# Fitting a minibinder to an oyster lectin-like protein

The surface covered by the binder is made mostly of loops, with hydrophobic side chains, two acidic groups and several accessible stretches of backbone. It belongs to a hepatic lectin-like protein from the oyster Saccostrea cucullata, and the sequence may represent just one domain.

Target sequence: MENQPQELAGSCKATACEEECVGLSNGRPVCLEDRFKDECLNSLKITGGMKYCFVKKFLKWHAARDSCISMGAHLLIIETEAEQNFIQRQAFGEKWWIGGTDVNSEGTYYWEHSNSALNYTNWMKNEPNGGSRENCIEVLYLGDWNDKSCYTLTYYICEK

Starting binder, 67 residues: MEKLLEDTYEDLRAILGGDMEKLSRIYVKLRALRDSYREQGRLSDADIDAFKALLREFGIDPDLFFQ

Predicted starting complex, target first:
Amino acid sequence: MENQPQELAGSCKATACEEECVGLSNGRPVCLEDRFKDECLNSLKITGGMKYCFVKKFLKWHAARDSCISMGAHLLIIETEAEQNFIQRQAFGEKWWIGGTDVNSEGTYYWEHSNSALNYTNWMKNEPNGGSRENCIEVLYLGDWNDKSCYTLTYYICEK
Amino acid sequence: MEKLLEDTYEDLRAILGGDMEKLSRIYVKLRALRDSYREQGRLSDADIDAFKALLREFGIDPDLFFQ
């Protein structure tokens, strides 16, 4: 019924991308790492080999996730206190979606991109407390995590 | 208590009009209060005094946030 997306790989075969290459309809190759940098030119932060994009666009959680994916990235996963500390120094002054959610597992949060359990957490005291509604993880002004309705509009952080 | 500190930051963000230099200094003081509360179950008097002093430096009446 629907045509499979054709990989326009002609010039991509000759292109040395660090990551995935995508051919445009005009035959030009585009490396995904170039697209991520272009989308986040003024917001890109790099440390420890990780690239973070702080996107000041108000989106619901799922739309934010799709936005990160469209840039060849994913919503931020925070696995260590060191990563948390770096992020909150860069992110202070705003609230941000990150990649944790309890969708499909009421009350049990996981990192959706990696489909892995939370190990490191930085919940505000008495959080999470969102109940049975679809909830997603928001980093608050002072860096603590809150569970919030995934339908709330908030800025977001992508990483690759 | 941590929610109160979050709300305080939000209020100061509105008062200071997005002045990131001043808000950065506010963040440091509120973080110190949050850290004291988590470790000790109470706000440190020294950290409270430092935060009030910073508010006065910015021309903000500390009584807006303390009784």

The binder's first helix lies along the target's Met124, Leu140, Tyr141 and Leu142 and reaches Gly93 and Glu94. Its second helix runs from the target's Phe92, past Leu142, to Asp144 and Trp123. Every target residue named here is numbered above 67, and every lower number belongs to the binder.

All structures and effects on binding come from computation, with no experiment behind them. Each variant is made from the best design so far and compared with it, and its mutations are kept only if it comes out ahead.

## 1. What happens when E6M/Y27I removes two polar groups?

This variant underperforms the starting design in silico. The binder's Glu6 lies against the target's Met124, Leu140, Tyr141 and Leu142 and hydrogen-bonds to the backbone of the last two, while Tyr27 rests on Phe92 and Leu142. Methionine cannot replace those bonds, and isoleucine offers less surface than a ring. Either change could matter, and the variant has no reliable predicted pose.

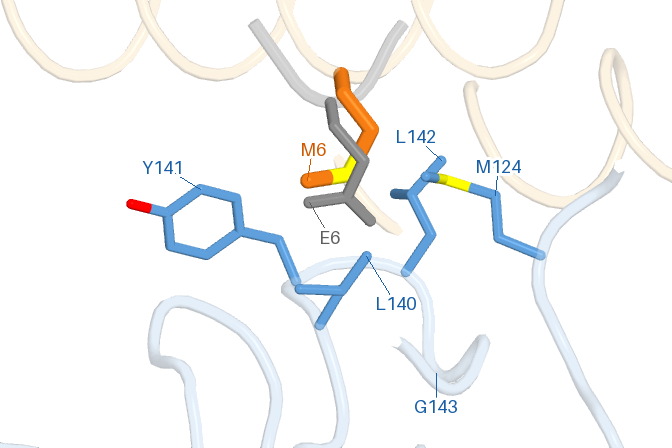
E6M near the target's Met124 and Leu140 to Gly143, with the old side chain gray, the new one orange and target residues blue. The close-ups each come from a single predicted structure, whose polar contacts are dashed; some don't hold up in repeat predictions, and the text doesn't count them.

## 2. How does the first helix respond to E6Q/Y9K?

The pair underperforms by a wide margin in silico, and its placement becomes uncertain. Glutamine keeps the shape of Glu6 but loses the charge that may strengthen its backbone bonds. Lysine removes the Tyr9 ring that lies on the target's Gly93 and Tyr141. The two effects cannot be separated.

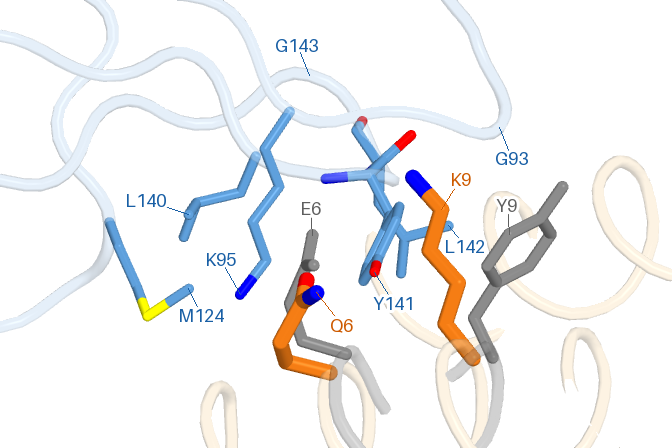
E6Q/Y9K laid onto the earlier design's pose, near the target's Gly93, Met124, Tyr141 and Leu142.

## 3. What comes of replacing two arginines with R31L/R34N?

In silico, the variant underperforms. The binder's Arg31 hydrogen-bonds to the backbone of the target's Leu142, and Arg34 forms a salt bridge with Asp144. Leucine has no side-chain donor and asparagine is short and neutral, so both interactions are probably lost, though no dependable pose confirms it.

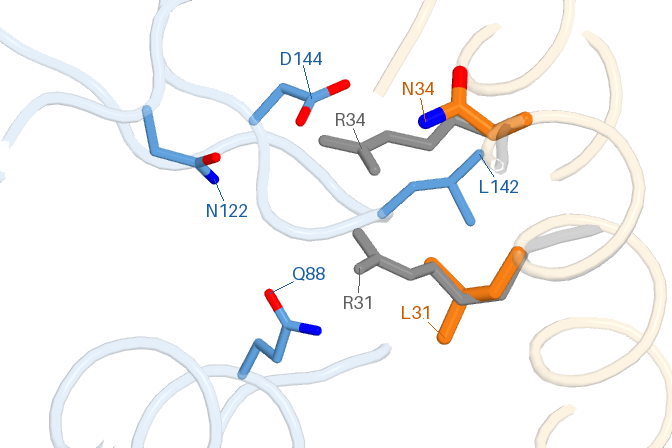
R31L/R34N laid onto the earlier design's pose, near the target's Leu142 and Asp144.

## 4. Do the smaller side chains of E6T/L30V suit the site?

They underperform badly in silico, leaving the binder without a well-defined position. Threonine is probably too short for the backbone bonds of Glu6, and valine may not reach the target's Leu142 as Leu30 does. Both also branch next to the backbone, which helices tend to disfavor.

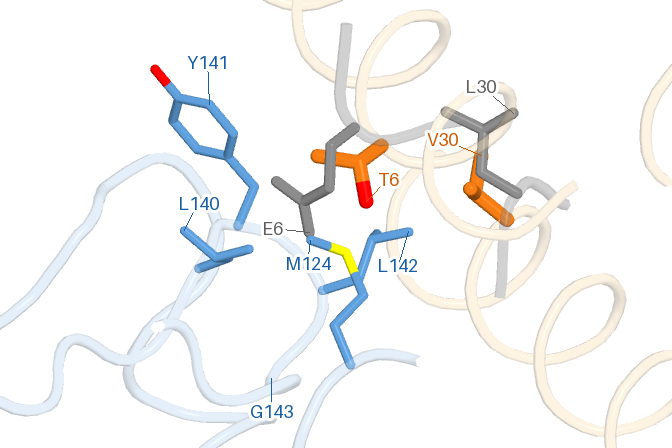
E6T/L30V beside the target's Met124 and Leu140 to Gly143.

## 5. What does R13K, one positive charge for another, change?

R13K outperforms the starting design in silico and becomes the best design so far. Like arginine, the binder's Lys13 hydrogen-bonds to the backbone of the target's Gly93 and forms a salt bridge with Glu94, but it no longer leans on Tyr141. Its compact charged tip may fit better, although the contacts alone do not explain the gain.

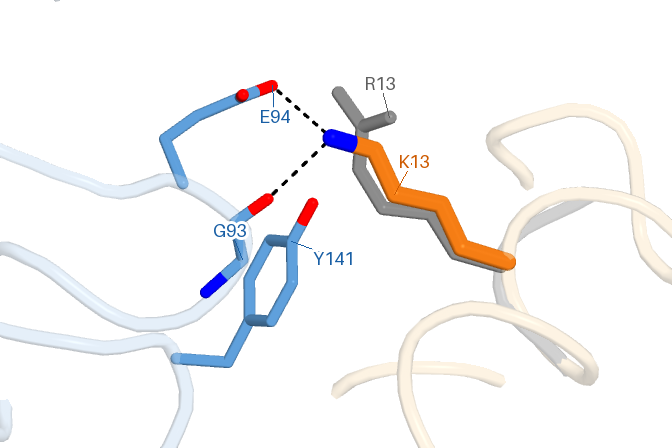
R13K with the target's Gly93, Glu94 and Tyr141.

## 6. How do the conservative mutations Y27F/L30I fare?

Together they underperform the R13K design in silico. The binder's Phe27 still covers the target's Phe92 and Leu142 and adds Gly93, while Ile30 stays on Leu142. Elsewhere, Lys13 gains contact with Tyr141, and Arg34 touches Leu142 and bonds to its backbone. However, the bonds from Glu2 to Lys125 and from Lys13 to Gly93 disappear, as does the contact of Met20 with Phe92. These losses may outweigh the gains.

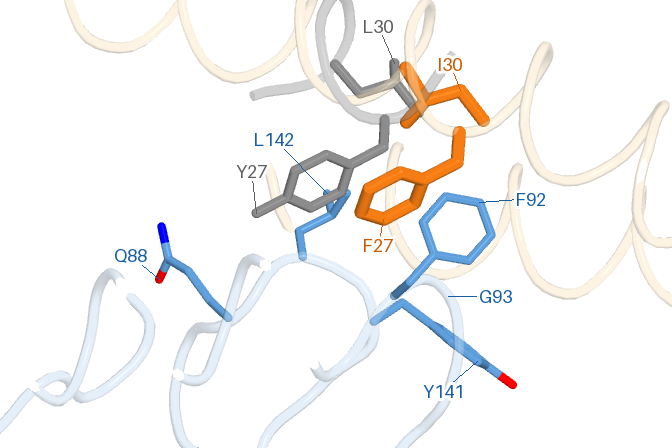
Y27F/L30I among the target's Phe92, Gly93, Tyr141 and Leu142.

## 7. What does E6I do on its own?

It underperforms sharply in silico, and no convincing complex emerges. Isoleucine might seem suited to the target's Leu140, Tyr141 and Leu142, but its side chain cannot hydrogen-bond to their backbone. This single mutation shows that position 6 matters in itself, probably because the glutamate's carboxylate anchors the binder to backbone NH groups.

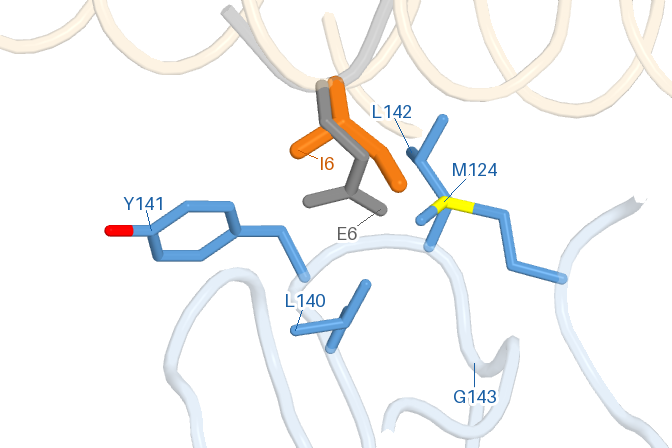
E6I next to the target's Met124 and Leu140 to Gly143.

## 8. How does the second helix take S24D/R31M?

The result is a large drop: this variant underperforms in silico and its pose is unresolved. Aspartate puts a charge where the binder's Ser24 touches the target's Phe92, a likely mismatch with a nonpolar ring. Methionine might preserve the packing of Arg31 on Leu142, but not its hydrogen bond. Either could contribute.

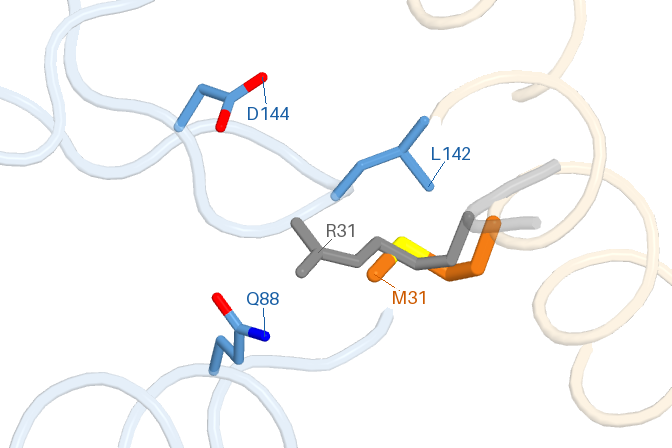
R31M near the target's Gln88, Leu142 and Asp144.

## 9. What is the effect of L30F/R38K?

It underperforms heavily in silico, with no trustworthy binding arrangement. Phenylalanine may crowd the spot where the binder's Leu30 meets the target's Leu142. Arg38 reaches both the Trp123 backbone and Asp144, and lysine, though still positive, may be unable to span the two.

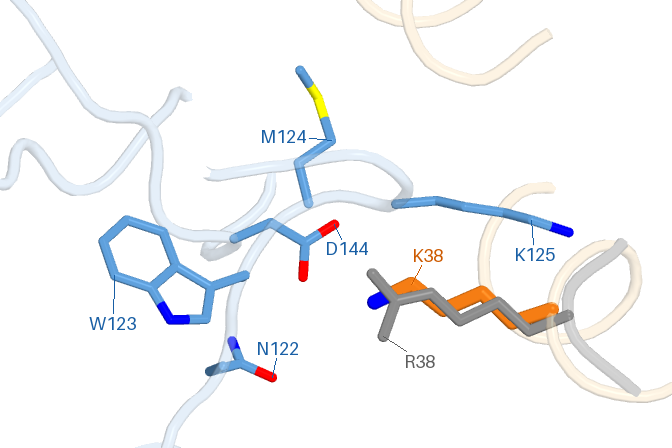
R38K laid onto the earlier design's pose, near the target's Trp123, Met124 and Asp144.

## 10. What follows when E6D/E10T shortens two glutamates?

In silico this pair underperforms severely, and the binder's location is left in doubt. Aspartate retains the charge of Glu6 but is one carbon shorter, perhaps too short to reach the target's backbone. Threonine may also give up the contact of Glu10 with Tyr141, so length at position 6 is not tested alone.

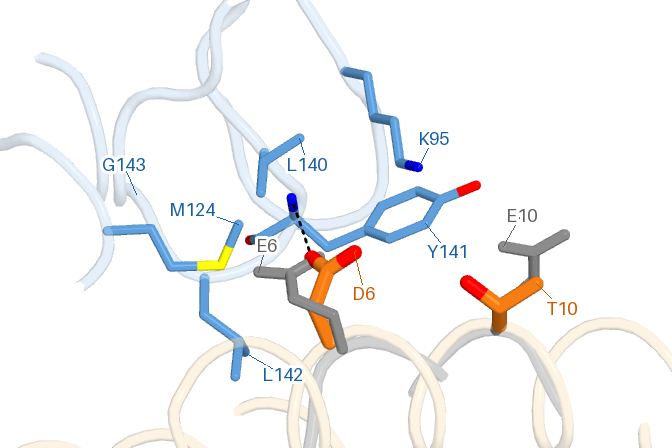
E6D/E10T near the target's Lys95, Met124, Tyr141 and Leu142.

## 11. How much does R31V matter?

R31V is roughly level with the best design so far in silico and is not kept. Valine still touches the target's Leu142, and the binder's Arg34 takes over the backbone bond there while also packing on Asp144. Arg38 loses its bond to Trp123. Arg31 thus looks replaceable when Arg34 can compensate, which points suspicion toward R34N and S24D in variants 3 and 8.

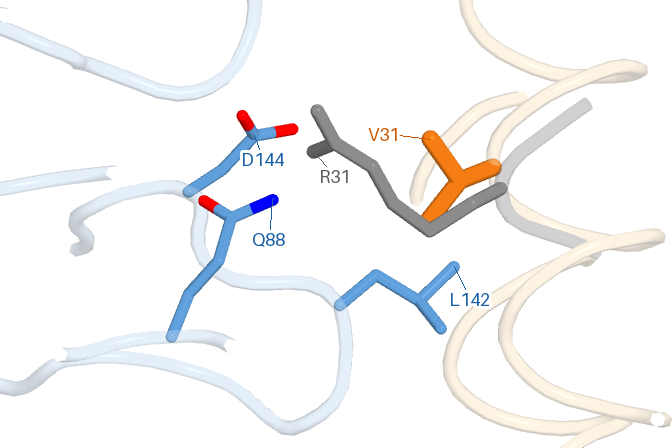
R31V with the target's Gln88, Leu142 and Asp144.

## 12. What do two tyrosines, E6Y/S24Y, bring?

The variant underperforms in silico, and the binder shifts on the target. Tyr24 touches Phe92, as serine does. Tyr6 lies against Met124, Leu140, Tyr141, Leu142 and Asp144, but hydrogen-bonds to Asp144 in place of the Tyr141 and Leu142 backbone. The binder's Glu2 lets go of Met124 and Lys125, and Arg38 loses Trp123. The new bonds apparently fail to repay those lost.

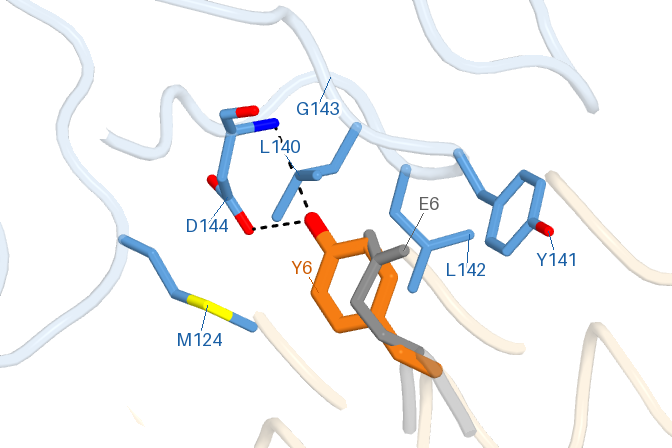
E6Y among the target's Met124, Leu140, Tyr141, Leu142 and Asp144.

## 13. Where does S24F/L64R leave the design?

It outperforms the R13K design by a wide margin in silico, and both mutations join the best design so far. The binder's Phe24 meets the target's Phe92 with much more nonpolar surface than serine offers. Position 64, in a binder loop, makes no consistent target contact as leucine or arginine. Ring packing is the likelier explanation, but neither mutation is tested alone.

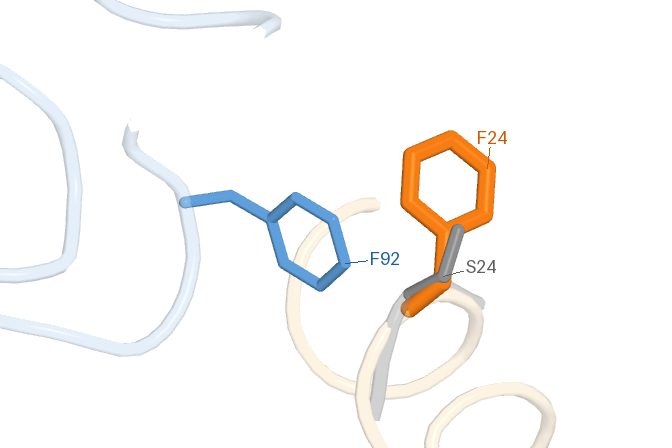
S24F beside the target's Phe92.

## 14. How do the large rings of E6W/R38Y fare?

Against the new best design so far, they underperform greatly in silico and yield no credible pose. Tryptophan cannot mimic the carboxylate that Glu6 presents to the target's Tyr141 and Leu142 backbone. Tyrosine removes the charge that pairs Arg38 with Asp144. Both polar attachments are probably disrupted.

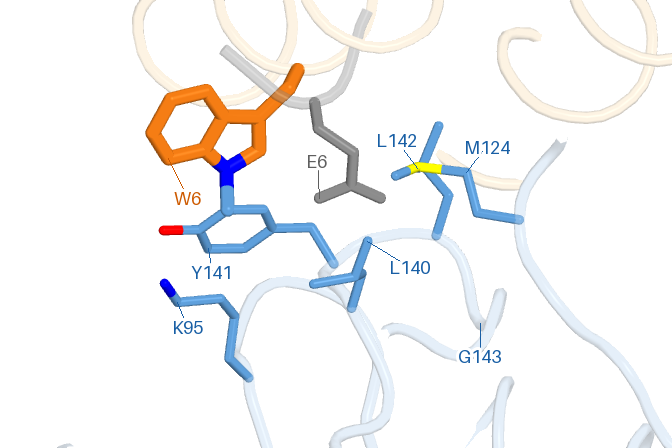
E6W near the target's Lys95, Met124 and Leu140 to Gly143.

## 15. What does E6L/R38D do at the same two positions?

This variant also underperforms steeply in silico, and its docking is uncertain. Leucine cannot make the backbone bonds of Glu6. Aspartate reverses the charge of the binder's Arg38, so attraction to the target's Asp144 may turn into repulsion.

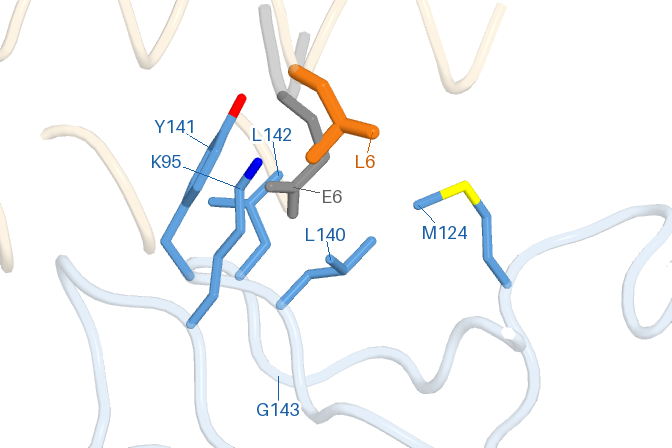
E6L near the target's Lys95, Met124 and Leu140 to Gly143.

## 16. How does E6M/K13W affect the first helix?

The variant falls far behind, underperforming in silico without settling into a clear pose. Methionine again removes the carboxylate at position 6. Tryptophan eliminates the salt bridge from the binder's Lys13 to the target's Glu94 and probably the bond to Gly93, so the helix may lose two anchors.

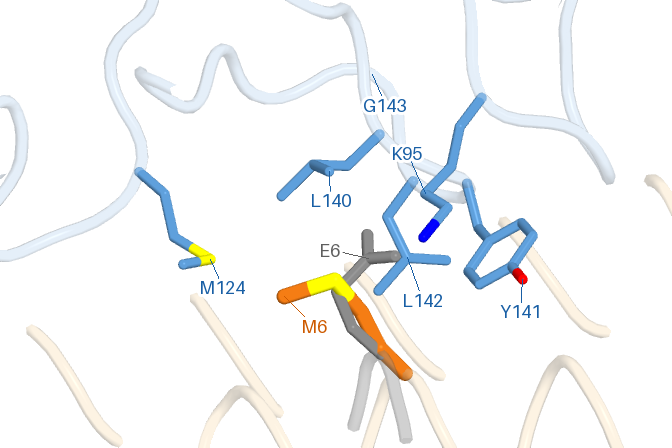
E6M near the target's Lys95, Met124 and Leu140 to Gly143.

## 17. What does Y9F/F24I achieve around the target's Phe92?

It underperforms in silico despite some new contacts. The binder's Phe9 keeps Gly93 and Tyr141 and adds Phe92, which Ile24 and now Leu23 also touch. Isoleucine may be a poorer partner for that ring than phenylalanine, though Y9F could share the cost.

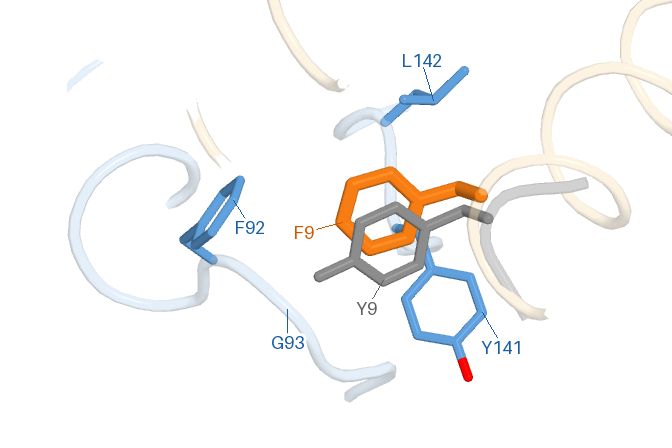
Y9F among the target's Phe92, Gly93, Tyr141 and Leu142.

## 18. What results from E2G/Y9F?

This combination outperforms the best design so far in silico and replaces it. Phe9 lies on the target's Gly93 and Tyr141, as tyrosine does. Gly2 only grazes Met124 and gives up the bond from Glu2 to the Lys125 backbone, but it also removes a negative charge close to Asp144. Relief of that repulsion may help, although neither mutation is isolated. The presence of Y9F here makes F24I the likelier cause of the drop in variant 17.

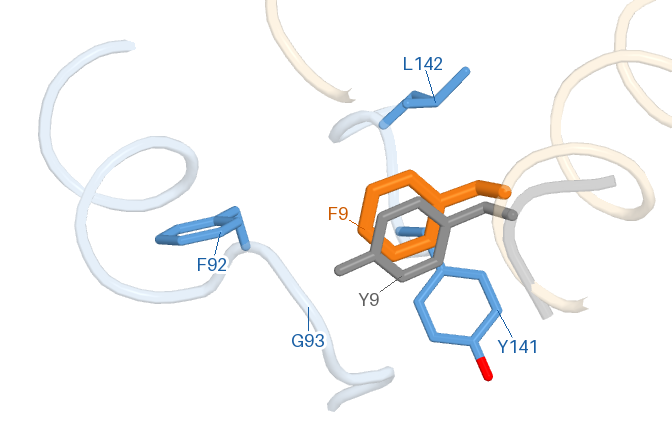
Y9F with the target's Phe92, Gly93, Tyr141 and Leu142.

## The best design overall

Variant 18 carries E2G/Y9F/R13K/S24F/L64R and far outperforms the starting design in silico, with a confidently predicted interface.

Final sequence: MGKLLEDTFEDLKAILGGDMEKLFRIYVKLRALRDSYREQGRLSDADIDAFKALLREFGIDPDRFFQ

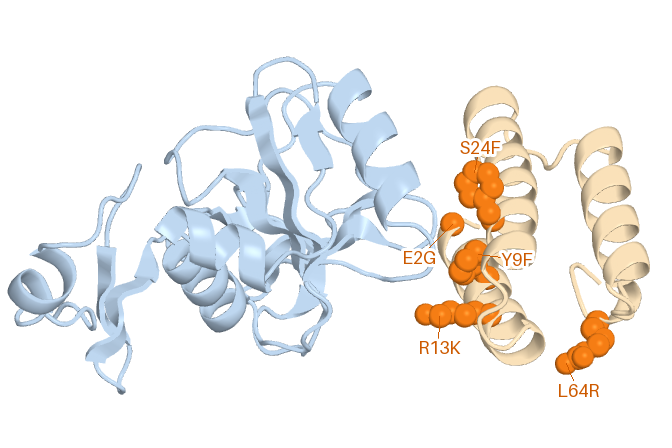
The final complex, with the target pale blue, the binder pale orange and side chains that differ from the start as orange spheres.

## What this target wants from a binder

The predictions favor glutamate at binder position 6, hydrogen-bonded to the backbone of the target's Tyr141 and Leu142. Every variant replacing it underperforms, although only E6I does so without a second mutation. They also favor lysine over arginine at position 13, facing Gly93 and Glu94.

Between these polar contacts, the modelled interface relies on packing. The binder's Phe9 and Glu10 lie on the target's Tyr141; Met20, Phe24 and Tyr27 surround Phe92; and Tyr27 and Leu30 cover Leu142. Aromatic rings at 9, 24 and 27 and leucine at 30 look the safest choices, though this evidence comes from paired mutations.

On the Asp144 side, the predictions favor keeping the binder's Arg34 for its salt bridge and Arg38 for its bond to the Trp123 backbone, with Tyr37 resting on Lys125. Position 31 tolerates valine. They argue against trading the hydrogen bonds at position 6 for hydrophobic bulk and, more tentatively, against acidic side chains beside the target's Phe92 or Asp144.